A histidine on a strand lies at the heart of this site on a DUF1540 domain-containing protein from Eubacteriales, surrounded by loops that carry both polar and nonpolar side chains. The binder is a 67-residue miniprotein that meets the site with its first and third helices. All structures and shifts in binding described here come from computation, not measurement.

Target sequence: MTRLECHVATCANNSDRLCCRPDIHVSGPSACASEQTCCSSYVQKRDSATDAVGYQSPNESMPIGCDAQNCVHNARGVCAADGIRMSGSDASTKRQTSCETFSSR

Starting binder: PLYPRGMSEQARVRAMMDIWRAIRDPKADVDELFEKARALFAITEDEDDREDLRTIFERIEEKRRAQ

Structure prediction before any mutation:
Amino acid sequence: MTRLECHVATCANNSDRLCCRPDIHVSGPSACASEQTCCSSYVQKRDSATDAVGYQSPNESMPIGCDAQNCVHNARGVCAADGIRMSGSDASTKRQTSCETFSSR
Amino acid sequence: PLYPRGMSEQARVRAMMDIWRAIRDPKADVDELFEKARALFAITEDEDDREDLRTIFERIEEKRRAQ
């Protein structure tokens, strides 16, 4: 379980810096820096104004999958950090999100 | 078809997250995962989502070789 502080306010799953999903995945199989990672679970709010928010409570922590094998926190495809921060407050695509906590080996 | 045409973005992302979760399961059926990933790719138009599915295909292949 890893704490998630998500600053991606444009994501349909974001609620007051928390995520309403039960898990997320951080993508970046060739990442050497934070900018080369992203949240693959990002969904733009306009898809359904109320669908996702109506189903789930925000979560402070969750399992975080990650394919950024060069990150020191990656433990066999799962994040082992105590907490991570996602940036990209004005993102309109998932590529404009980023894991700030990424740290290369 | 495994995935209806016209799935919402939320539904497509749920399907992709289910695949990622299953890849981490050592007992997962790799042929079933491959079929799910192919079916999802066939209805996916967003290039960033297609790139994630390409990574998923690579991970499924790696898993198959390890068995």

Each mutant is made from, and compared with, the best design so far, called the template.

## Mutant 1: Glu51Lys

Summary for Glu51Lys: a large predicted setback. On helix 3, both the glutamate and the lysine only graze the target's Arg95. Farther off, binder Gln10 loses its hold on target Asn13 and Val43, and binder Met16 leaves target Ser40. Reversing a charge near the target's basic Lys94 and Arg95 plausibly creates repulsion that unsettles the whole pose.

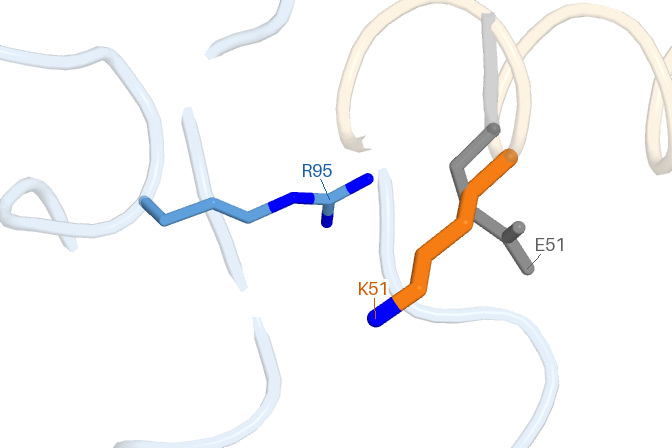
Glu51Lys beside target Arg95, with the old side chain in gray, the new one in orange and the target in blue. Only one of the repeated predictions is pictured each time, with dashes for its possible hydrogen bonds; a bond that most other predictions lack is treated as absent in the text.

## Mutant 2: Ala22Gly

Here Ala22Gly raises predicted binding. Neither residue at this helix 1 position makes lasting contact with the target, and the only difference elsewhere is that binder Met16 stops packing against target Ser40. The contacts do not explain the gain, and glycine ordinarily makes a helix less stable. The mutant becomes the template.

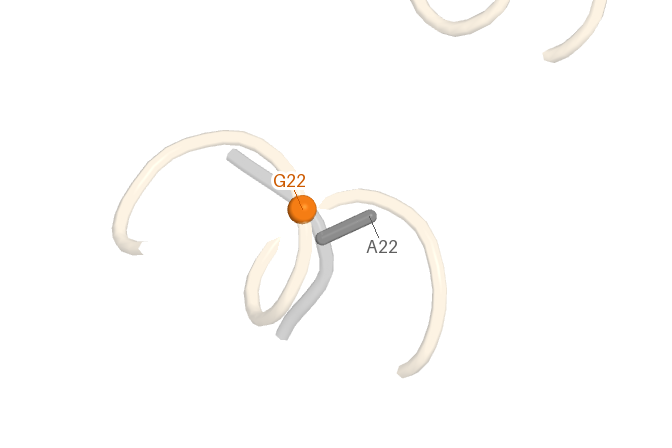
Ala22Gly, with no target residue near enough to be drawn.

## Mutant 3: Arg14Leu and Met16Tyr

Arg14Leu with Met16Tyr appears strongly detrimental to predicted binding. Both lie on helix 1. Arg14 packs against and hydrogen-bonds to the target's Tyr55, whereas leucine merely brushes it and target Arg21. Tyr16 engages more than the methionine does, resting on target His25 and Ser40 and hydrogen-bonding to the serine. Other helix 1 contacts form, but binder Asp48 slips off target Lys94. The lost bond to Tyr55 or the bulk of the new ring could be responsible; the two cannot be separated.

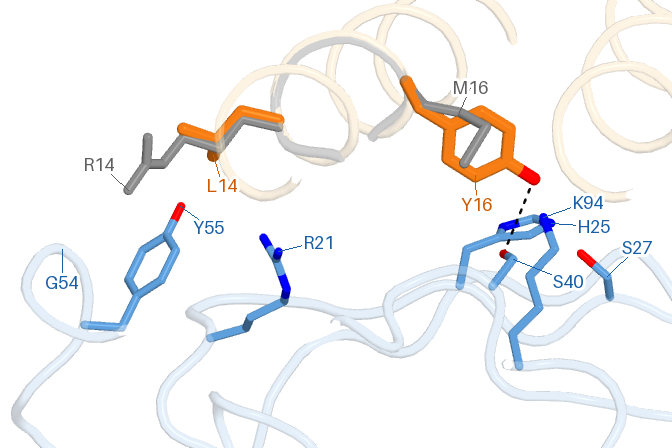
Arg14Leu and Met16Tyr among target residues including Arg21, His25, Ser40 and Tyr55.

## Mutant 4: Asp48Asn and Thr55Asp

The variant with Asp48Asn and Thr55Asp should bind far less tightly than the template, and it has no reliably modelled pose. On the template's helix 3, Asp48 lies against target Lys94 and Arg95 and forms a salt bridge with the arginine, while Thr55 rests on target Pro29. One change removes a paired charge and the other puts a charge beside a nonpolar ring, so either could be costly.

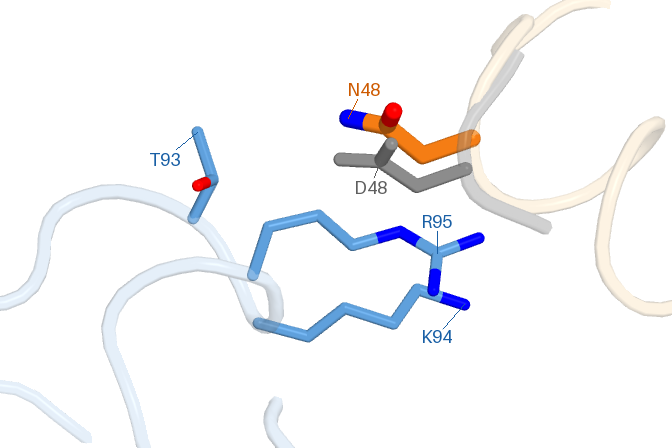
Asp48Asn near target Thr93, Lys94 and Arg95.

## Mutant 5: Glu51Thr and Asp52Asn

Summary for Glu51Thr with Asp52Asn: a severe predicted setback, with the binder's placement left uncertain. In the template, Glu51 just reaches target Arg95, and Asp52 both hydrogen-bonds to target Ser40 and pairs with Lys94. Together the changes strip two negative charges from helix 3 where it faces a positive loop. That is a likely cause, though this mutant alone cannot divide the blame.

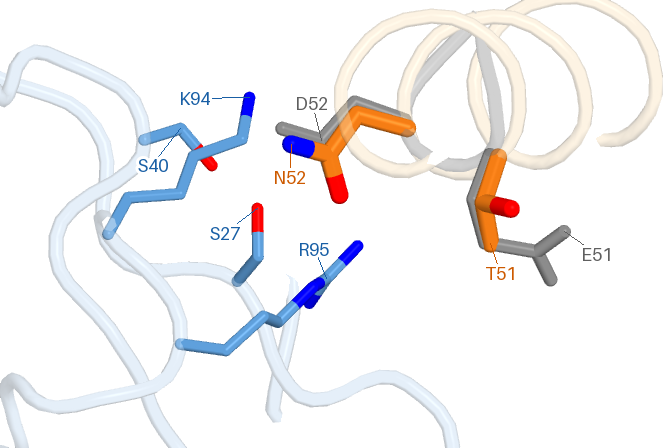
Glu51Thr and Asp52Asn laid onto the template's pose, near target Ser27, Ser40, Lys94 and Arg95.

## Mutant 6: Arg24Lys

Here Arg24Lys sharply lowers predicted binding. From helix 1, the arginine lightly touches the target's His25, Gly65, Gly77 and Val78, while lysine settles against Val78 alone. Since the charge is unchanged, the arginine's reach and its broad, flat guanidinium group may be what suits this surface. Such light contacts account poorly for so large a loss.

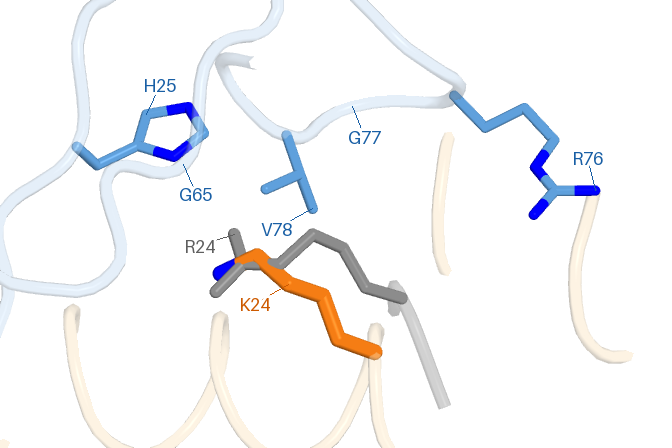
Arg24Lys with target His25, Gly65, Arg76, Gly77 and Val78.

## Mutant 7: Met17Gln and Thr55Val

Met17Gln with Thr55Val appears detrimental to binding in the prediction. Met17, on helix 1, packs against target Ile24, His25 and Ser40. Glutamine keeps the Ile24 contact and forms hydrogen bonds to target Asp23, Ser41 and the backbone of His25. Val55 sits on target Pro29 much as threonine does. Hydrogen bonds at an interface must repay the cost of shedding water, so nonpolar packing may serve position 17 better, although the valine cannot be cleared.

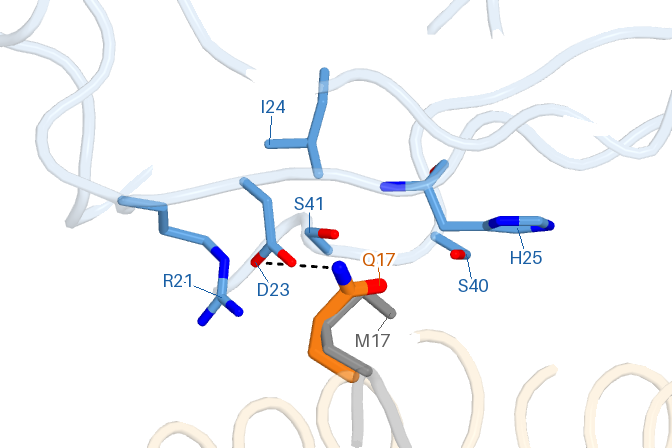
Met17Gln among target residues including Asp23, Ile24, His25, Ser40 and Ser41.

## Mutant 8: Asp49Gln

The Asp49Gln variant is expected to bind much more weakly than the template, and no dependable pose emerges. Asp49, on helix 3, forms a salt bridge with the target's Lys94. Glutamine is polar but longer and uncharged, and cannot make that ion pair. Because this change stands alone, it points directly to the value of the aspartate, most likely its charge.

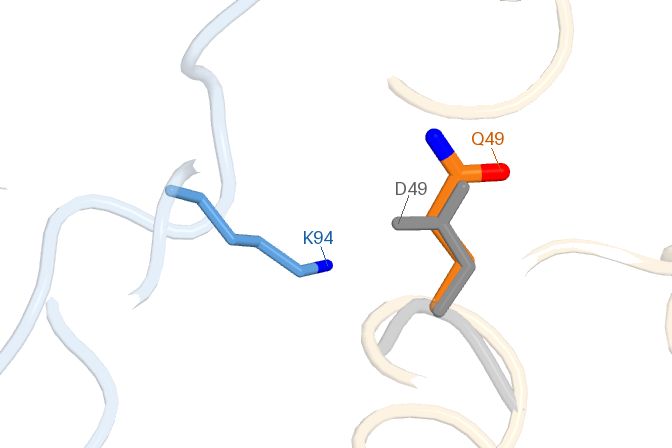
Asp49Gln laid onto the template's pose, beside target Lys94.

## Mutant 9: Val13Tyr

Summary for Val13Tyr: a major predicted setback, again without a trustworthy model of the complex. Val13 projects from helix 1 and packs against the target's Ser41 and Val43. Where a small branched side chain already fills the gap, a tyrosine ring probably has no room and holds the helix away from the surface.

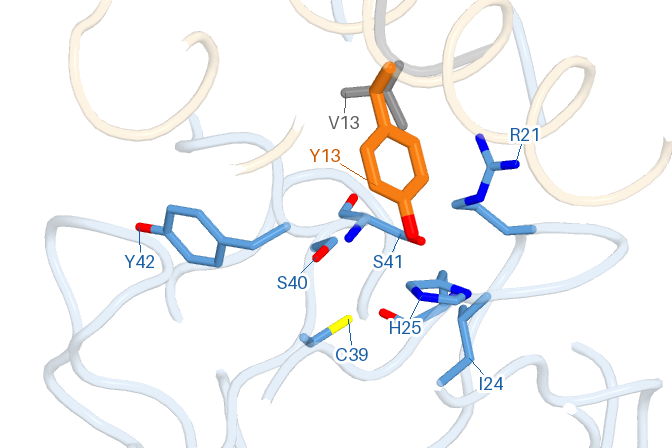
Val13Tyr laid onto the template's pose, near target residues including Arg21, Ser40, Ser41 and Tyr42.

## Mutant 10: Ser8Gln

Here Ser8Gln lowers computed binding. Ser8, in the loop before helix 1, skims target Asp51, and the glutamine has no persistent partner. Elsewhere, binder Arg5 moves against the like-charged target Arg46, binder Met17 gains contact with target Asp23, and binder Asp48 loses its packing on target Lys94. Serine often caps the start of a helix, so the harm may come indirectly, through a rearranged loop.

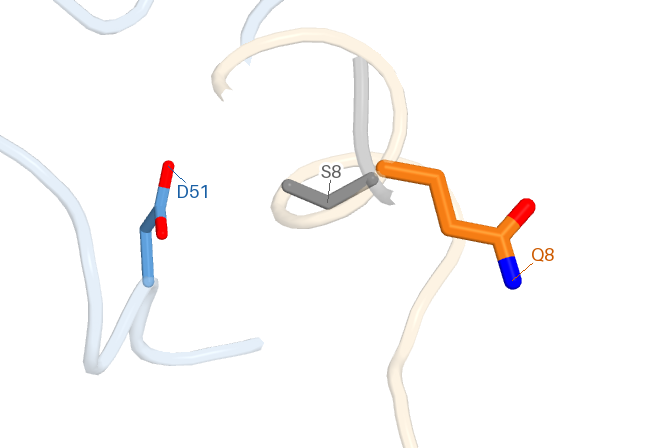
Ser8Gln near target Asp51.

## Mutant 11: Arg24Phe

Arg24Phe appears highly detrimental to predicted binding. Phenylalanine packs on target Gly77 in place of the arginine's scattered light contacts. Binder Met17 picks up target Asp23, while binder Arg14 stops packing on target Tyr55. Lysine offers charge without a flat group, phenylalanine a flat group without charge, and both fare badly. The position may need the combination that arginine provides, though the contacts do not establish this.

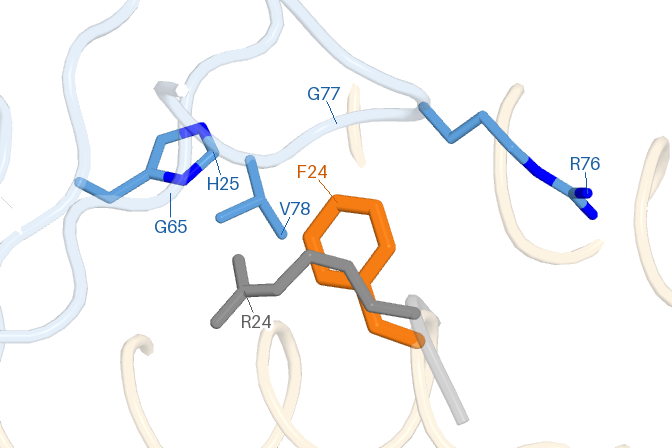
Arg24Phe with target His25, Gly65, Arg76, Gly77 and Val78.

## Mutant 12: Asp52Asn

The Asp52Asn variant should bind far less tightly than the template, and its pose cannot be predicted with confidence. Asparagine has nearly the same shape as aspartate and could in principle still hydrogen-bond to target Ser40, but it cannot form the salt bridge with target Lys94. The charge therefore seems to be what matters. This change is enough to account for the loss in mutant 5, leaving the effect of Glu51Thr unknown.

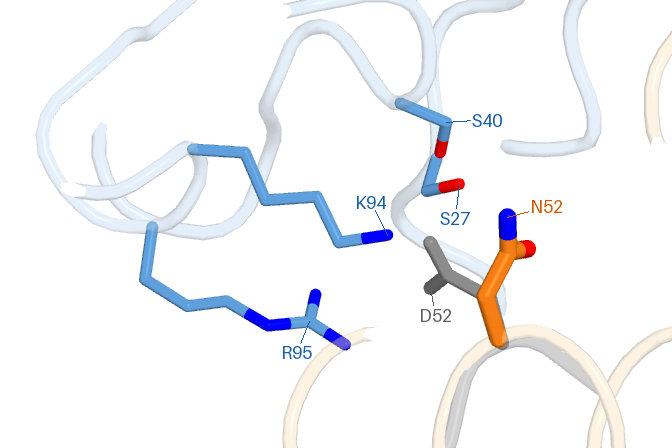
Asp52Asn laid onto the template's pose, near target Ser27, Ser40, Lys94 and Arg95.

## Mutant 13: Arg14Asp

Summary for Arg14Asp: a predicted improvement. Aspartate preserves the packing and hydrogen bond with target Tyr55 and adds a salt bridge to target Arg21. The binder's own Arg21 is no longer close to that target arginine, easing a like-charge encounter. Binder Gln10 trades target Val43 for Tyr55 and a hydrogen bond to target Arg21. Position 14 thus seems to need a polar partner for the tyrosine, which leucine cannot supply, and to prefer one that also complements the arginine. This mutant becomes the template.

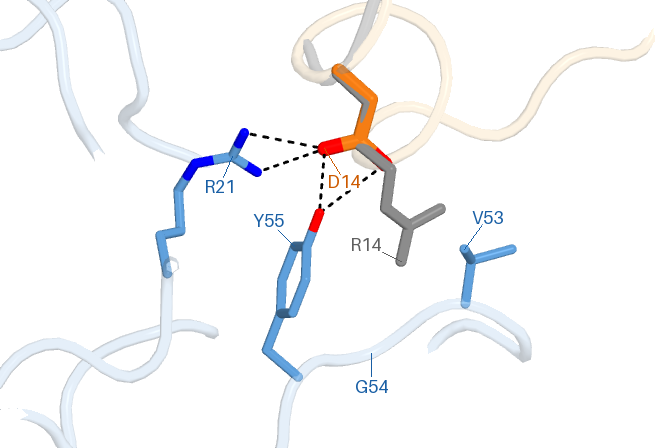
Arg14Asp with target Arg21, Val53, Gly54 and Tyr55.

## Mutant 14: Arg5Lys and Arg59Leu

Here Arg5Lys and Arg59Leu together raise predicted binding. Position 5, in the opening loop, has no regular contact with the target before or after. On helix 3, Leu59 gives up the arginine's salt bridge to target Asp67 and scarcely reaches that residue. Binder Trp20 also leaves Asp67, now packing on target Ser40 and hydrogen-bonding to His25, while binder Asp52 regains a hydrogen bond to Ser40. Better seating at the center may outweigh the lost ion pair, but neither change can be credited alone. Both enter the template.

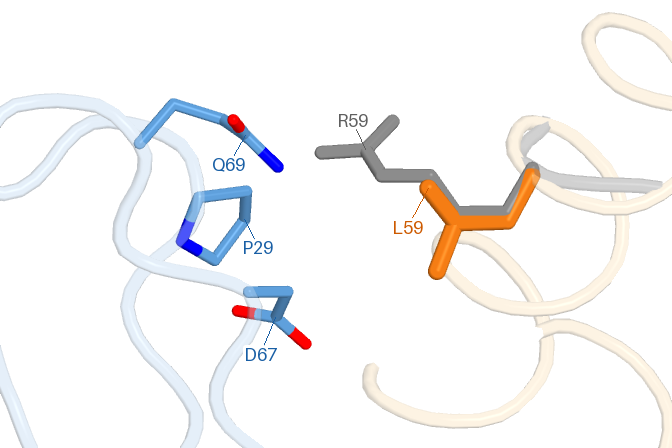
Arg59Leu near target Pro29, Asp67 and Gln69.

## Mutant 15: Glu9Arg

Glu9Arg appears inconsequential for predicted binding. Early in helix 1, Glu9 packs on target Val43 and pairs with target Arg46. The arginine instead hydrogen-bonds to the backbone of target Tyr42 and approaches the like-charged Lys94, whose backbone-level contact with binder Asp48 now includes a hydrogen bond. Gains and losses may cancel, or the original salt bridge may contribute little. The template keeps Glu9.

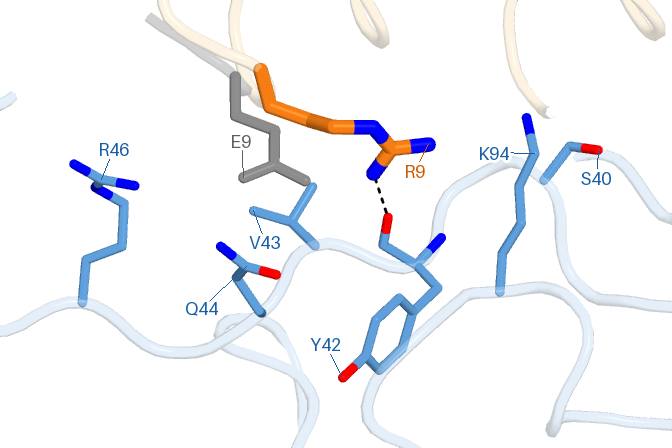
Glu9Arg among target residues including Tyr42, Val43, Arg46 and Lys94.

## Mutant 16: Glu9Ala and Trp20Tyr

The variant with Glu9Ala and Trp20Tyr should bind about as well as the template. Alanine loses the salt bridge to target Arg46 and only brushes Val43 and Asp47. Tyr20, on helix 1, still packs against target His25 but lacks the tryptophan's hydrogen bond to it and its contact with Ser40. Binder Val13 gains target Arg21, and binder Gln10 releases target Tyr55. An aromatic ring against the histidine may be sufficient. Neither change is kept.

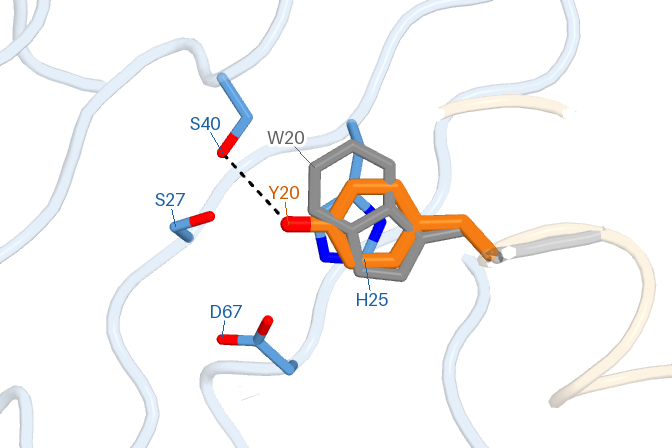
Trp20Tyr with target His25, Ser27, Ser40 and Asp67.

## Mutant 17: Glu9Ala

Summary for Glu9Ala: a neutral change in the prediction. The Arg46 salt bridge disappears, only a faint touch on target Val43 remains, and binder Val13 and Gln10 shift as in mutant 16. With acidic, basic and small side chains all performing alike, position 9 seems to contribute little. It follows that Trp20Tyr is probably close to neutral too. The template stands.

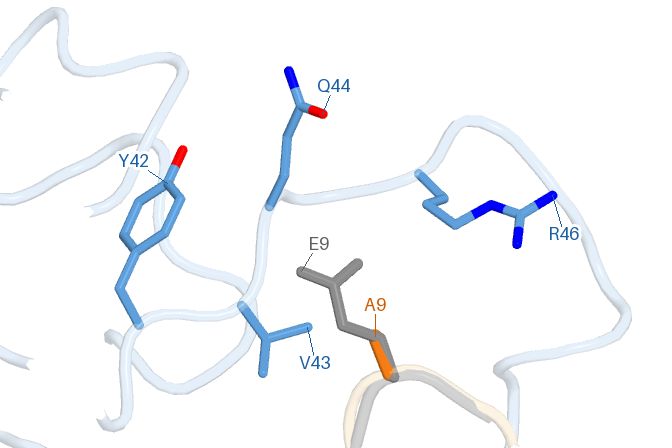
Glu9Ala near target Tyr42, Val43, Gln44 and Arg46.

## What the target wants

The best design is mutant 14, which carries Arg5Lys, Arg14Asp, Ala22Gly and Arg59Leu and is predicted to bind far better than the starting binder, with a confidently modelled interface.

Final binder: PLYPKGMSEQARVDAMMDIWRGIRDPKADVDELFEKARALFAITEDEDDREDLRTIFELIEEKRRAQ

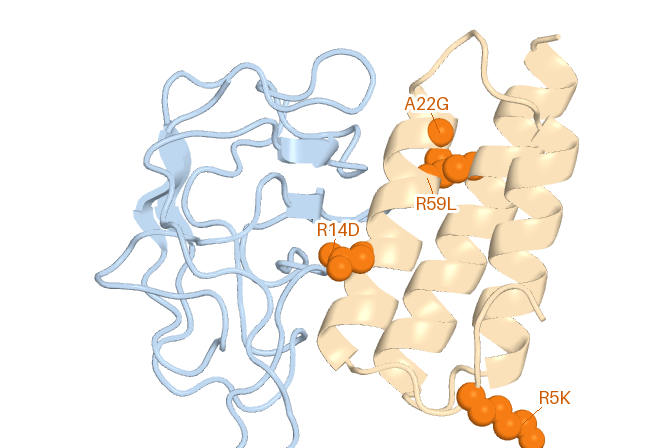
The final complex, with the target in pale blue, the binder in pale orange and the side chains that differ from the start as orange spheres.

The predictions favor an acidic face on helix 3 opposite the target's Lys94 and Arg95. Aspartates at binder positions 49 and 52 have the clearest support, and Asp48 and Glu51 are best retained with them. Neutral amides or a positive charge in this cluster are to be avoided.

On helix 1, they favor a compact side chain at 13 against target Ser41 and Val43, and aspartate at 14 for target Arg21 and Tyr55. Position 20 suits an aromatic ring against target His25, and position 24 prefers arginine to lysine or phenylalanine. With less certainty, they favor methionine at 17 over target Ile24 and His25, and threonine at 55 on target Pro29. Serine is preferred to glutamine at 8, while Gly22 and the Lys5 and Leu59 pair help for less evident reasons.

Salt bridges are not equally valuable in these models: those to the target's Arg46 and Asp67 can be given up, whereas those to Lys94 should be protected.